Client: The target is a DUF739 family protein: MGFDYAKLKGRITEIYGSQSEFAKAMELSERSISLKLNGRVPFSQPEISRALALLNLDVTQASDYFFALKVQ

The starting binder is a nanobody: QVQLQESGGGLVQAGGSLRLSCAASGYTISDDLIAWYRQAPGKEREFVAAIMSDGGTYYADSVKGRFTISRDNAKNTVYLQMNSLKPEDTAVYYCAAAGEEGDRQRLYWGQGTQVTVSS

Backbone model:
């Protein structure tokens, strides 16, 4: 059981249309974004901050997108 | 094998303070994020605070300004200082450590410690 990125994936689609376009904005490779969204590689604190800004989210929303738990 | 043990819970009057500890073994607390979650009866487990491997911190809006997450790498222990406690903070508090199982990220959990805030 790990973090649930379903809400984050939905927001990426809403704002950027694809994970590929989001990766470009994050200045990360498509593979890096895929690994992070699939729970293989964690987001760093600077990456969370950049993602929040790019997705027009406030820091108080970070927990909903990055620290949400998968339902058992 | 990863083990997390919470301590420091108890009964406290509203306005009081408690400090929770999460001692880790089989896991180095600076390698990945450590977080506190809490679960009140009949509710889903909810995020409280996180400390990232690089030291950055995040807080749920409901606890910001009242709770402080910190760590002591020498003791391999993460803390949650809880001030200005309210009855709505009553819950079992769990620490969670992010790590890997195979090629996937997972969370390792402690047993939890009960915090009860009386009015």
């Amino acid at each position: 059981m790990g973090f649930d990125y379903a809400k984050l994936k939905g927001r990426i689609t809403e704002i950027y249309g694809s994970q590929s376009e989001f990766a470009k904005a994050m200045e990360l490779s498509e593979r890096s974004i895929s690994l992070k969204l699939n729970g293989r590689v964690p987001f760093s604190q600077p990456e969370i901050s950049r993602a929040l800004a790019l997705l027009n989210l406030d820091v108080t929303q970070a927990s909903d997108y990055f620290f949400a738990l998968k339902v058992q | 094998q990863v083990q997390l043990q919470e301590s420091g819970g108890g009964l406290v009057q509203a306005g009081g303070s408690l400090r929770l500890s999460c001692a880790a073994s089989g896991y180095t607390i600076s390698d990945d994020l450590i977080a506190w979650y809490r679960q009140a009866p009949g509710k889903e487990r909810e995020f409280v605070a996180a400390i990232m491997s690089d030291g950055g911190t995040y807080y749920a809006d409901s606890v910001k300004g009242r709770f402080t997450i910190s760590r002591d790498n020498a003791k391999n222990t993460v803390y949650l200082q809880m001030n200005s406690l309210k009855p709505e903070d009553t819950a079992v508090y769990y620490c969670a450590a992010a790590g890997e199982e195979g090629d996937r990220q997972r969370l390792y959990w402690g047993q939890g410690t009960q915090v009860t805030v009386s009015s």

Where do they meet?

Consultant: With each chain numbered sequentially, binder CDR2 covers a largely hydrophobic patch formed by target Gln45, Ile48, Val59, Ala62 and Phe67. CDR3 meets the target's Asn38 to Arg40 loop and, with CDR1, its Phe3. The framework reaches target Ser63, Phe67 and Leu69. All structures and outcomes here are model predictions, plausible but unverified.

Client: The first trial changes binder methionine 52, which touches target Gln45 and Phe67, to phenylalanine. Is that enhancing, neutral or detrimental for affinity?

Consultant: Strongly enhancing, as predicted. Phe52 keeps both contacts and adds target Ile48, so the ring probably fills the patch better. This becomes the baseline, the best design so far, on which changes are made.

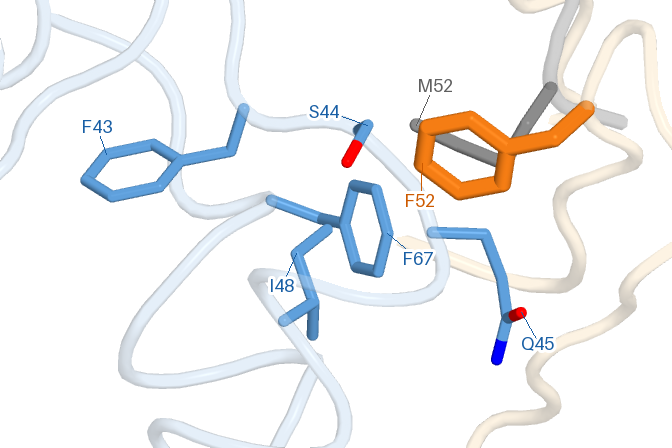
Methionine 52 to phenylalanine is shown near target Gln45, Ile48 and Phe67, with the old side chain gray, the new orange and the target blue. Here and below, any dashes link polar atoms that lie close in one sampled model; the discussion ignores those that don't recur across predictions.

Client: Binder Ala50 touches target Phe67, while Tyr58 spans the patch and hydrogen-bonds to target Gln45. How would alanine 50 to phenylalanine with tyrosine 58 to serine affect engagement?

Consultant: Predicted engagement weakens greatly. The binder shifts, with Phe50 against target Val59, Ala62 and Phe67, and Ser58 bonding to target Thr60. Binder Phe52 loses target Phe67. The relocated ring apparently cannot replace the original.

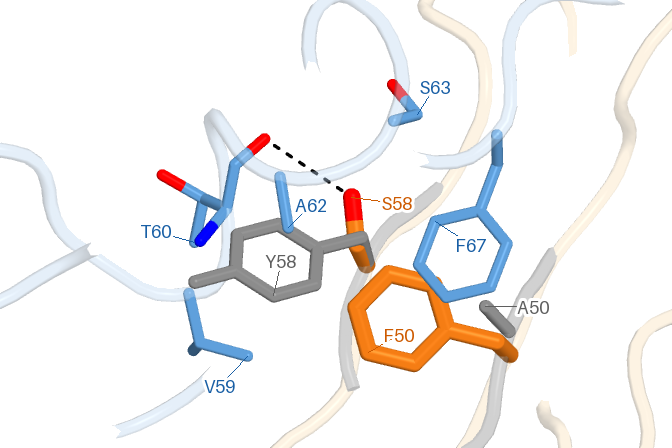
Alanine 50 to phenylalanine and tyrosine 58 to serine appear near target Thr60 and Phe67, with the old binder overlaid on the new pose.

Client: Binder Leu33 touches target Phe3 and Phe67, and Leu107 shares Phe3. Do leucine 33 to isoleucine and leucine 107 to isoleucine favor complex formation?

Consultant: Formation is heavily disfavored in the model. Ile107 keeps target Phe3 and adds Gly2 and a backbone bond to Met1, but Ile33 has no lasting contact. Earlier side-chain branching may fit position 33 poorly.

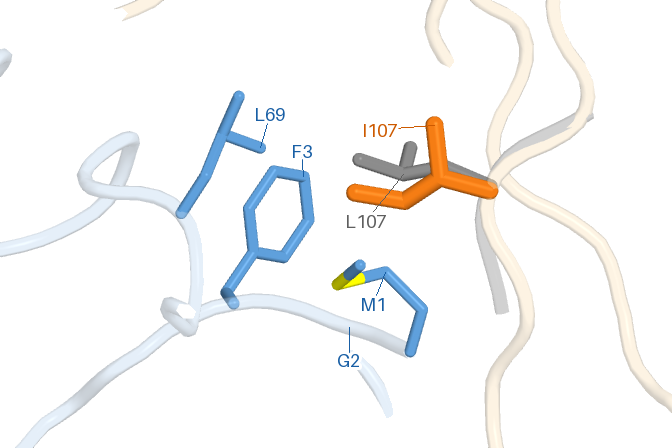
Leucine 107 to isoleucine appears beside target Met1, Gly2 and Phe3.

Client: Binder Arg104 bonds to target Asn38's backbone, near the similarly positive Arg40. What does arginine 104 to glutamine do alongside tyrosine 58 to tryptophan on the patch?

Consultant: The predicted interaction loosens sharply. Trp58 reaches target Ser49 and Leu52 but loses Val59 and the Gln45 bonds, while Gln104 only grazes the loop. Tryptophan may be too bulky, though either change could be responsible.

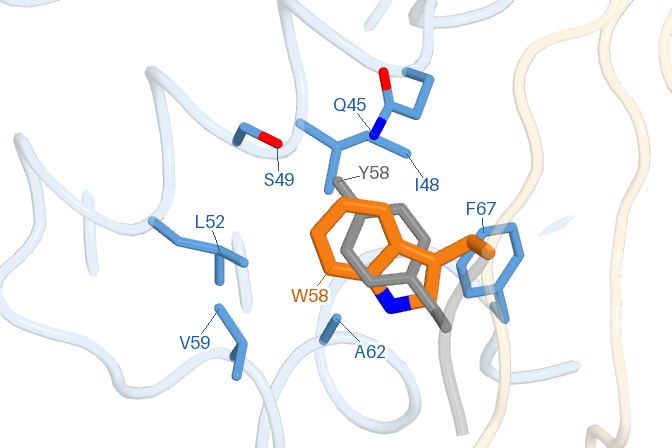
Tyrosine 58 to tryptophan appears among target Gln45, Ser49 and Leu52.

Client: How would you classify leucine 33 to isoleucine, at the target's two phenylalanines, with arginine 104 to aspartate, at its Asn38?

Consultant: Very detrimental to predicted affinity. Asp104 forms a salt bridge with target Arg40, but binder Asp103 loses its own, and Ile33 merely brushes target Phe43 and Phe67. Trading bridges probably cannot repay the lost packing.

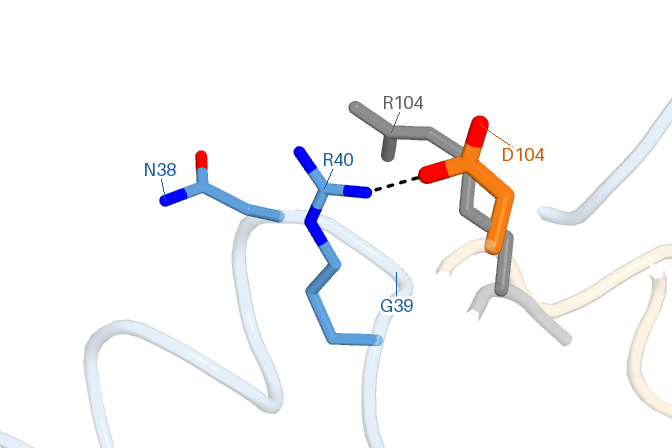
Arginine 104 to aspartate appears beside target Asn38, Gly39 and Arg40.

Client: How does engagement respond to tyrosine 58 to asparagine on the patch, plus arginine 104 to glutamate at the loop?

Consultant: It is expected to weaken greatly. Asn58 retains only target Phe67, and Glu104 skims target Gly39 without forming a salt bridge. Poorer coverage of the patch is a likely cause.

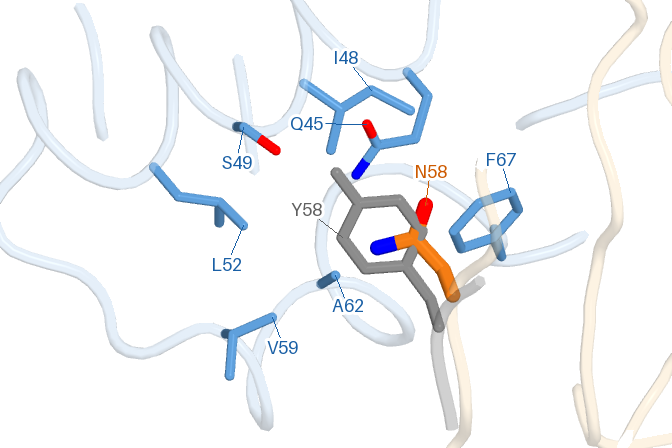
Tyrosine 58 to asparagine appears among target Gln45, Ile48 and Phe67.

Client: Binder Gln105 rests against target Gly39 and Pro42, with a backbone bond to Gly39. Does glutamine 105 to lysine favor the complex?

Consultant: The prediction strongly disfavors it. Lys105 keeps the bond and target Pro42 but loses the Gly39 packing. Extra positive charge near target Arg40 may be the problem.

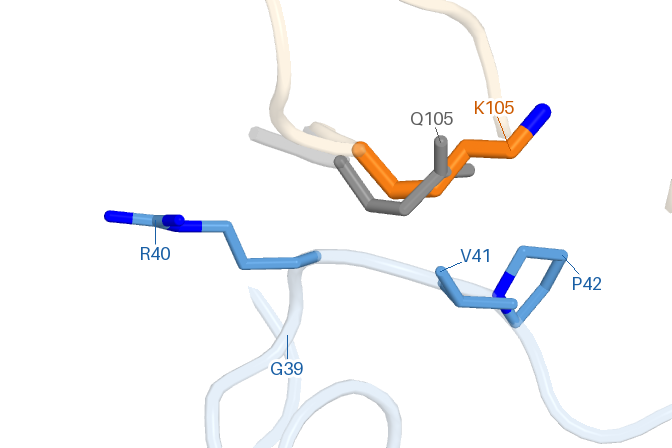
Glutamine 105 to lysine appears beside target Gly39, Arg40 and Pro42.

Client: Binder Ala50 meets target Phe67, and binder Tyr59 grazes target Thr60. What do alanine 50 to valine and tyrosine 59 to phenylalanine do?

Consultant: Nothing notable; the modelled interaction holds, and the baseline stays. Val50 still meets target Phe67 and Phe59 has no stable contact, so both seem tolerated.

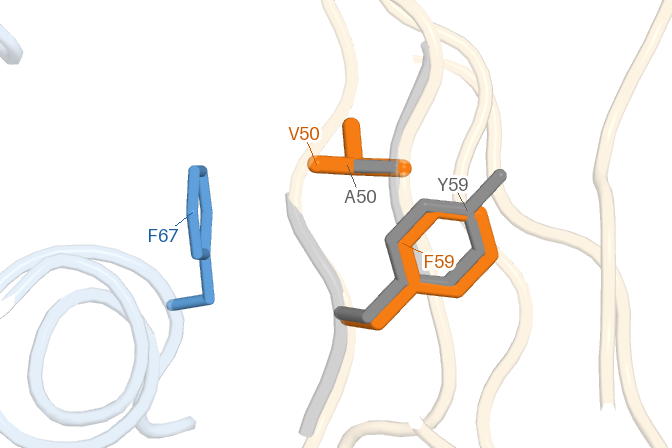
Alanine 50 to valine and tyrosine 59 to phenylalanine appear with target Phe67.

Client: Classify tyrosine 58 to threonine alone, replacing the ring that spans the patch.

Consultant: Highly detrimental to computed affinity. Thr58 touches only target Phe67, and is probably too short to reach the rest.

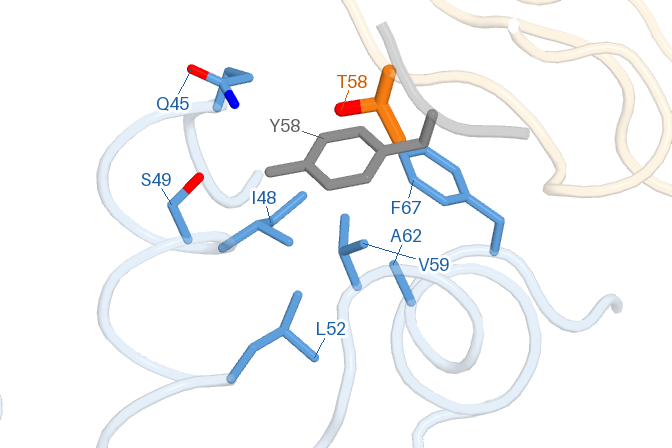
Tyrosine 58 to threonine appears among target Gln45, Ile48 and Phe67.

Client: Binder Tyr58 bonds to target Gln45, and Asp103 pairs with target Arg40. How would tyrosine 58 to phenylalanine with aspartate 103 to glycine alter engagement?

Consultant: They strengthen predicted engagement, and both enter the baseline. Phe58 covers most of the patch without hydrogen bonds, while Gly103 bonds to target Arg40 through backbone. The ring seems to matter more than the hydroxyl, and glycine may let CDR3 settle, but neither change is isolated.

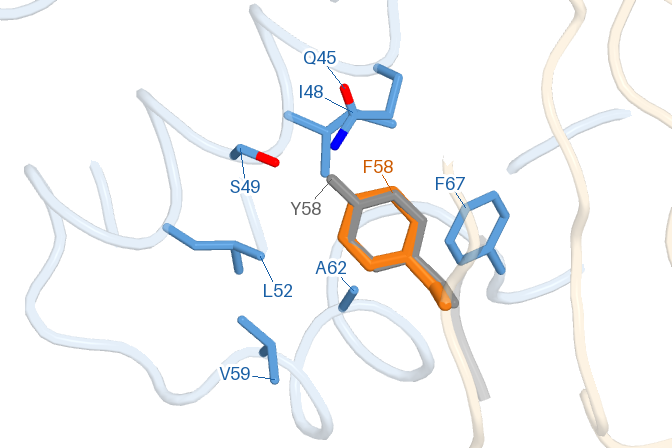
Tyrosine 58 to phenylalanine appears among target Gln45, Ile48, Ala62 and Phe67.

Client: Binder Phe52 now touches target Ser44, Gln45, Ile48 and Phe67, and Arg104 lies against target Arg40. Is formation favored by phenylalanine 52 to leucine with arginine 104 to tryptophan?

Consultant: It is strongly disfavored in the model. Trp104 still meets target Arg40, but Leu52 keeps only target Gln45, which suggests the lost ring is costly.

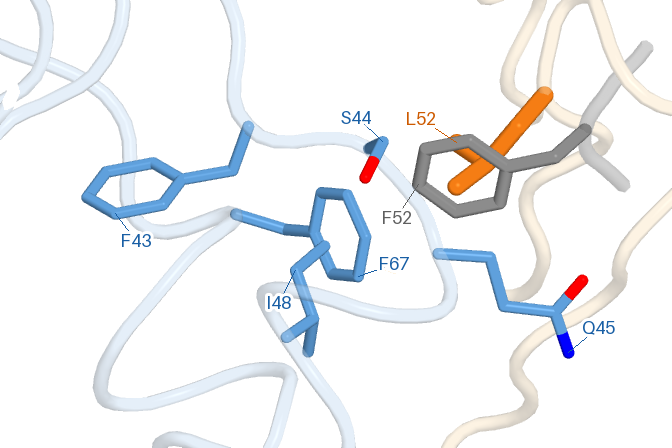
Phenylalanine 52 to leucine appears near target Gln45, Ile48 and Phe67.

Client: On this baseline, what do leucine 33 to isoleucine, against target Phe3, and arginine 104 to aspartate, against target Arg40, do?

Consultant: They greatly loosen the predicted interaction. Asp104 gains a salt bridge to target Arg40, yet Ile33 loses target Phe3. Suspicion falls on Ile33, though it is never tried alone.

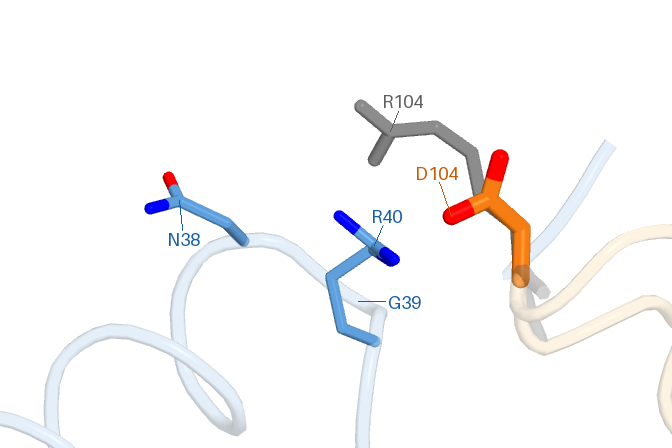
Arginine 104 to aspartate appears with target Asn38, Gly39 and Arg40.

Client: Binder Ile29 in CDR1 has no regular contact, and Asp54 brushes target Gln45 and Pro46. How would you classify isoleucine 29 to valine with aspartate 54 to asparagine?

Consultant: Enhancing for predicted affinity, and both join the baseline. Asn54 hydrogen-bonds to target Gln45, while Val29 stays off the interface. The amide is the likelier contributor, though the pair is not separated.

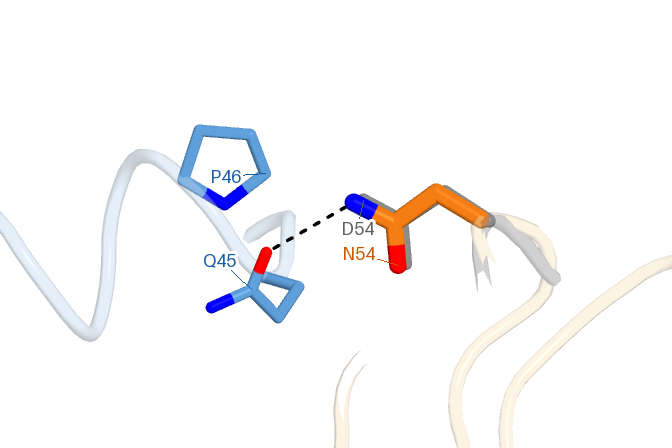
Aspartate 54 to asparagine appears beside target Gln45 and Pro46.

Client: Binder Gly56 grazes target Gln45, and Phe58 spans the whole patch. How would glycine 56 to serine with phenylalanine 58 to leucine affect engagement?

Consultant: Modelled engagement weakens sharply. Ser56 meets target Gln45, but Leu58 keeps only target Ala62 and Phe67, and binder Asn54 loses its bond. One small contact probably cannot replace the ring.

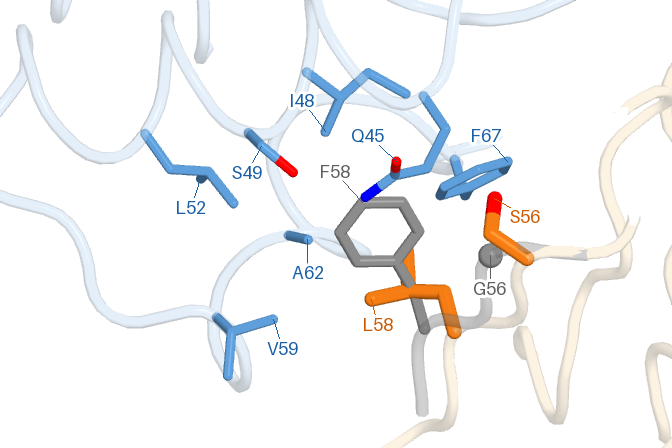
Glycine 56 to serine and phenylalanine 58 to leucine appear near target Gln45, Ala62 and Phe67.

Client: Binder Arg106 hardly reaches target Met1. Does arginine 106 to phenylalanine favor or disfavor the complex?

Consultant: Neither; predicted formation is about the same, so the baseline stands. Phe106 also just skims target Met1, suggesting a peripheral position.

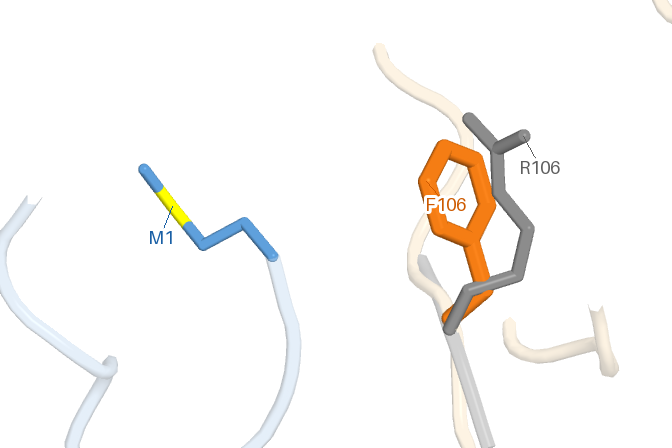
Arginine 106 to phenylalanine appears beside target Met1.

Client: Binder Arg104 touches target Arg40, and Gln105 touches target Gly39, Val41 and Pro42. What do arginine 104 to aspartate and glutamine 105 to histidine do?

Consultant: Little; the computed interaction holds, and neither is kept. Asp104 forms a salt bridge with target Arg40, while His105 retains only its backbone bond and target Pro42. Better charge pairing may offset reduced packing.

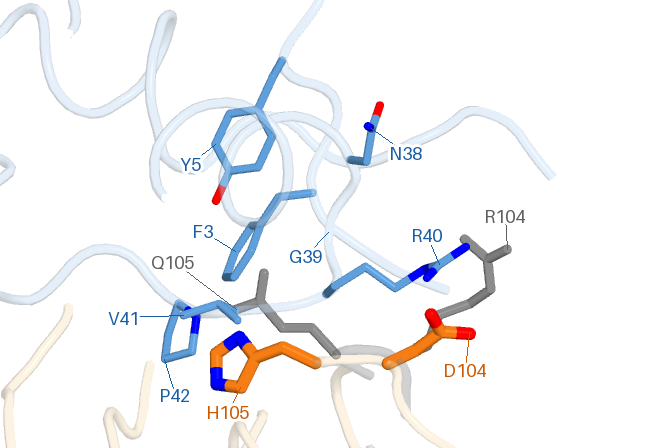
Arginine 104 to aspartate and glutamine 105 to histidine appear near target Gly39, Arg40 and Pro42.

Client: Classify phenylalanine 58 to leucine by itself, on the patch.

Consultant: Very detrimental to expected affinity. Leu58 keeps target Val59, Ala62 and Phe67 but loses Gln45 and Ile48, and binder Asn54's bond disappears. Hydrophobicity without the ring's reach seems insufficient.

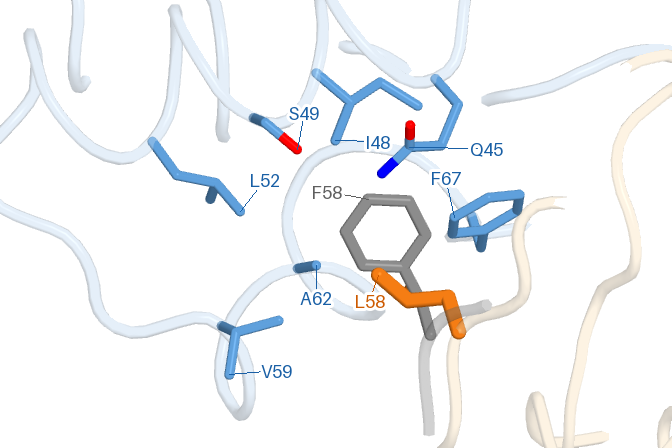
Phenylalanine 58 to leucine appears among target Gln45, Ile48 and Val59.

Client: How does engagement respond to phenylalanine 58 to asparagine on the patch, with glutamine 105 to isoleucine at target Gly39, Val41 and Pro42?

Consultant: It is predicted to weaken greatly. Asn58 holds only target Phe67, and Ile105 loses target Val41. The uncovered patch probably explains much of this.

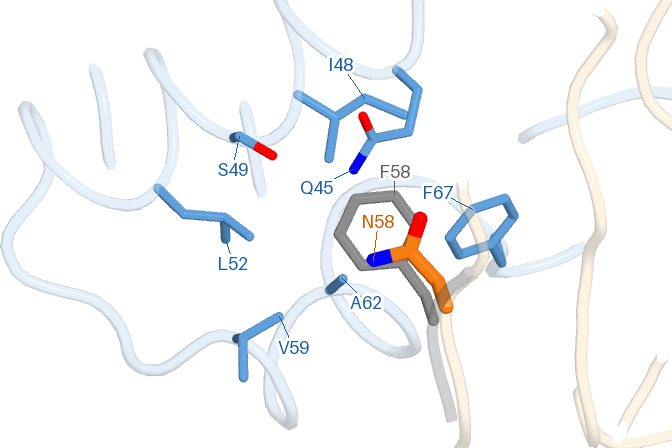
Phenylalanine 58 to asparagine appears among target Gln45, Ile48 and Phe67.

Client: Which design is best overall?

Consultant: The one carrying Val29, Phe52, Asn54, Phe58 and Gly103, predicted to bind far better than the start: QVQLQESGGGLVQAGGSLRLSCAASGYTVSDDLIAWYRQAPGKEREFVAAIFSNGGTFYADSVKGRFTISRDNAKNTVYLQMNSLKPEDTAVYYCAAAGEEGGRQRLYWGQGTQVTVSS

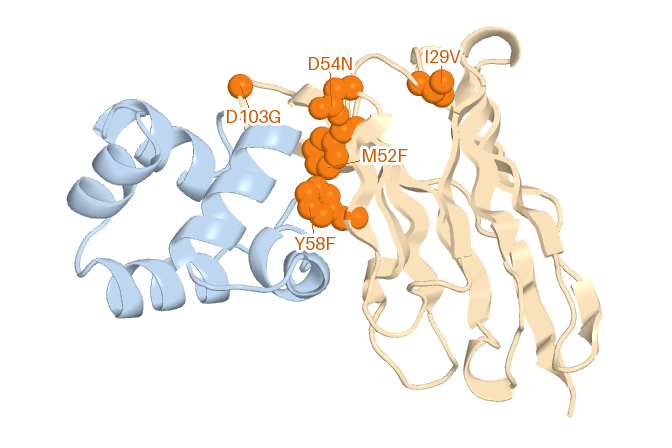
The final complex shows the target pale blue, the binder pale orange and the changed side chains as orange spheres.

Client: What does this target want from a binder?

Consultant: The predictions favor phenyl rings at binder positions 52 and 58, covering target Gln45, Ile48 and Phe67, probably helped by an amide at 54. They support keeping binder Leu33 against target Phe3, and binder Gly103 and Gln105 bonded along the target's loop. They argue against smaller side chains at 58, lysine at 105 and, less certainly, isoleucine at 33 or tryptophan at 58. A salt bridge from binder position 104 to target Arg40 brings no net predicted gain when packing is lost elsewhere.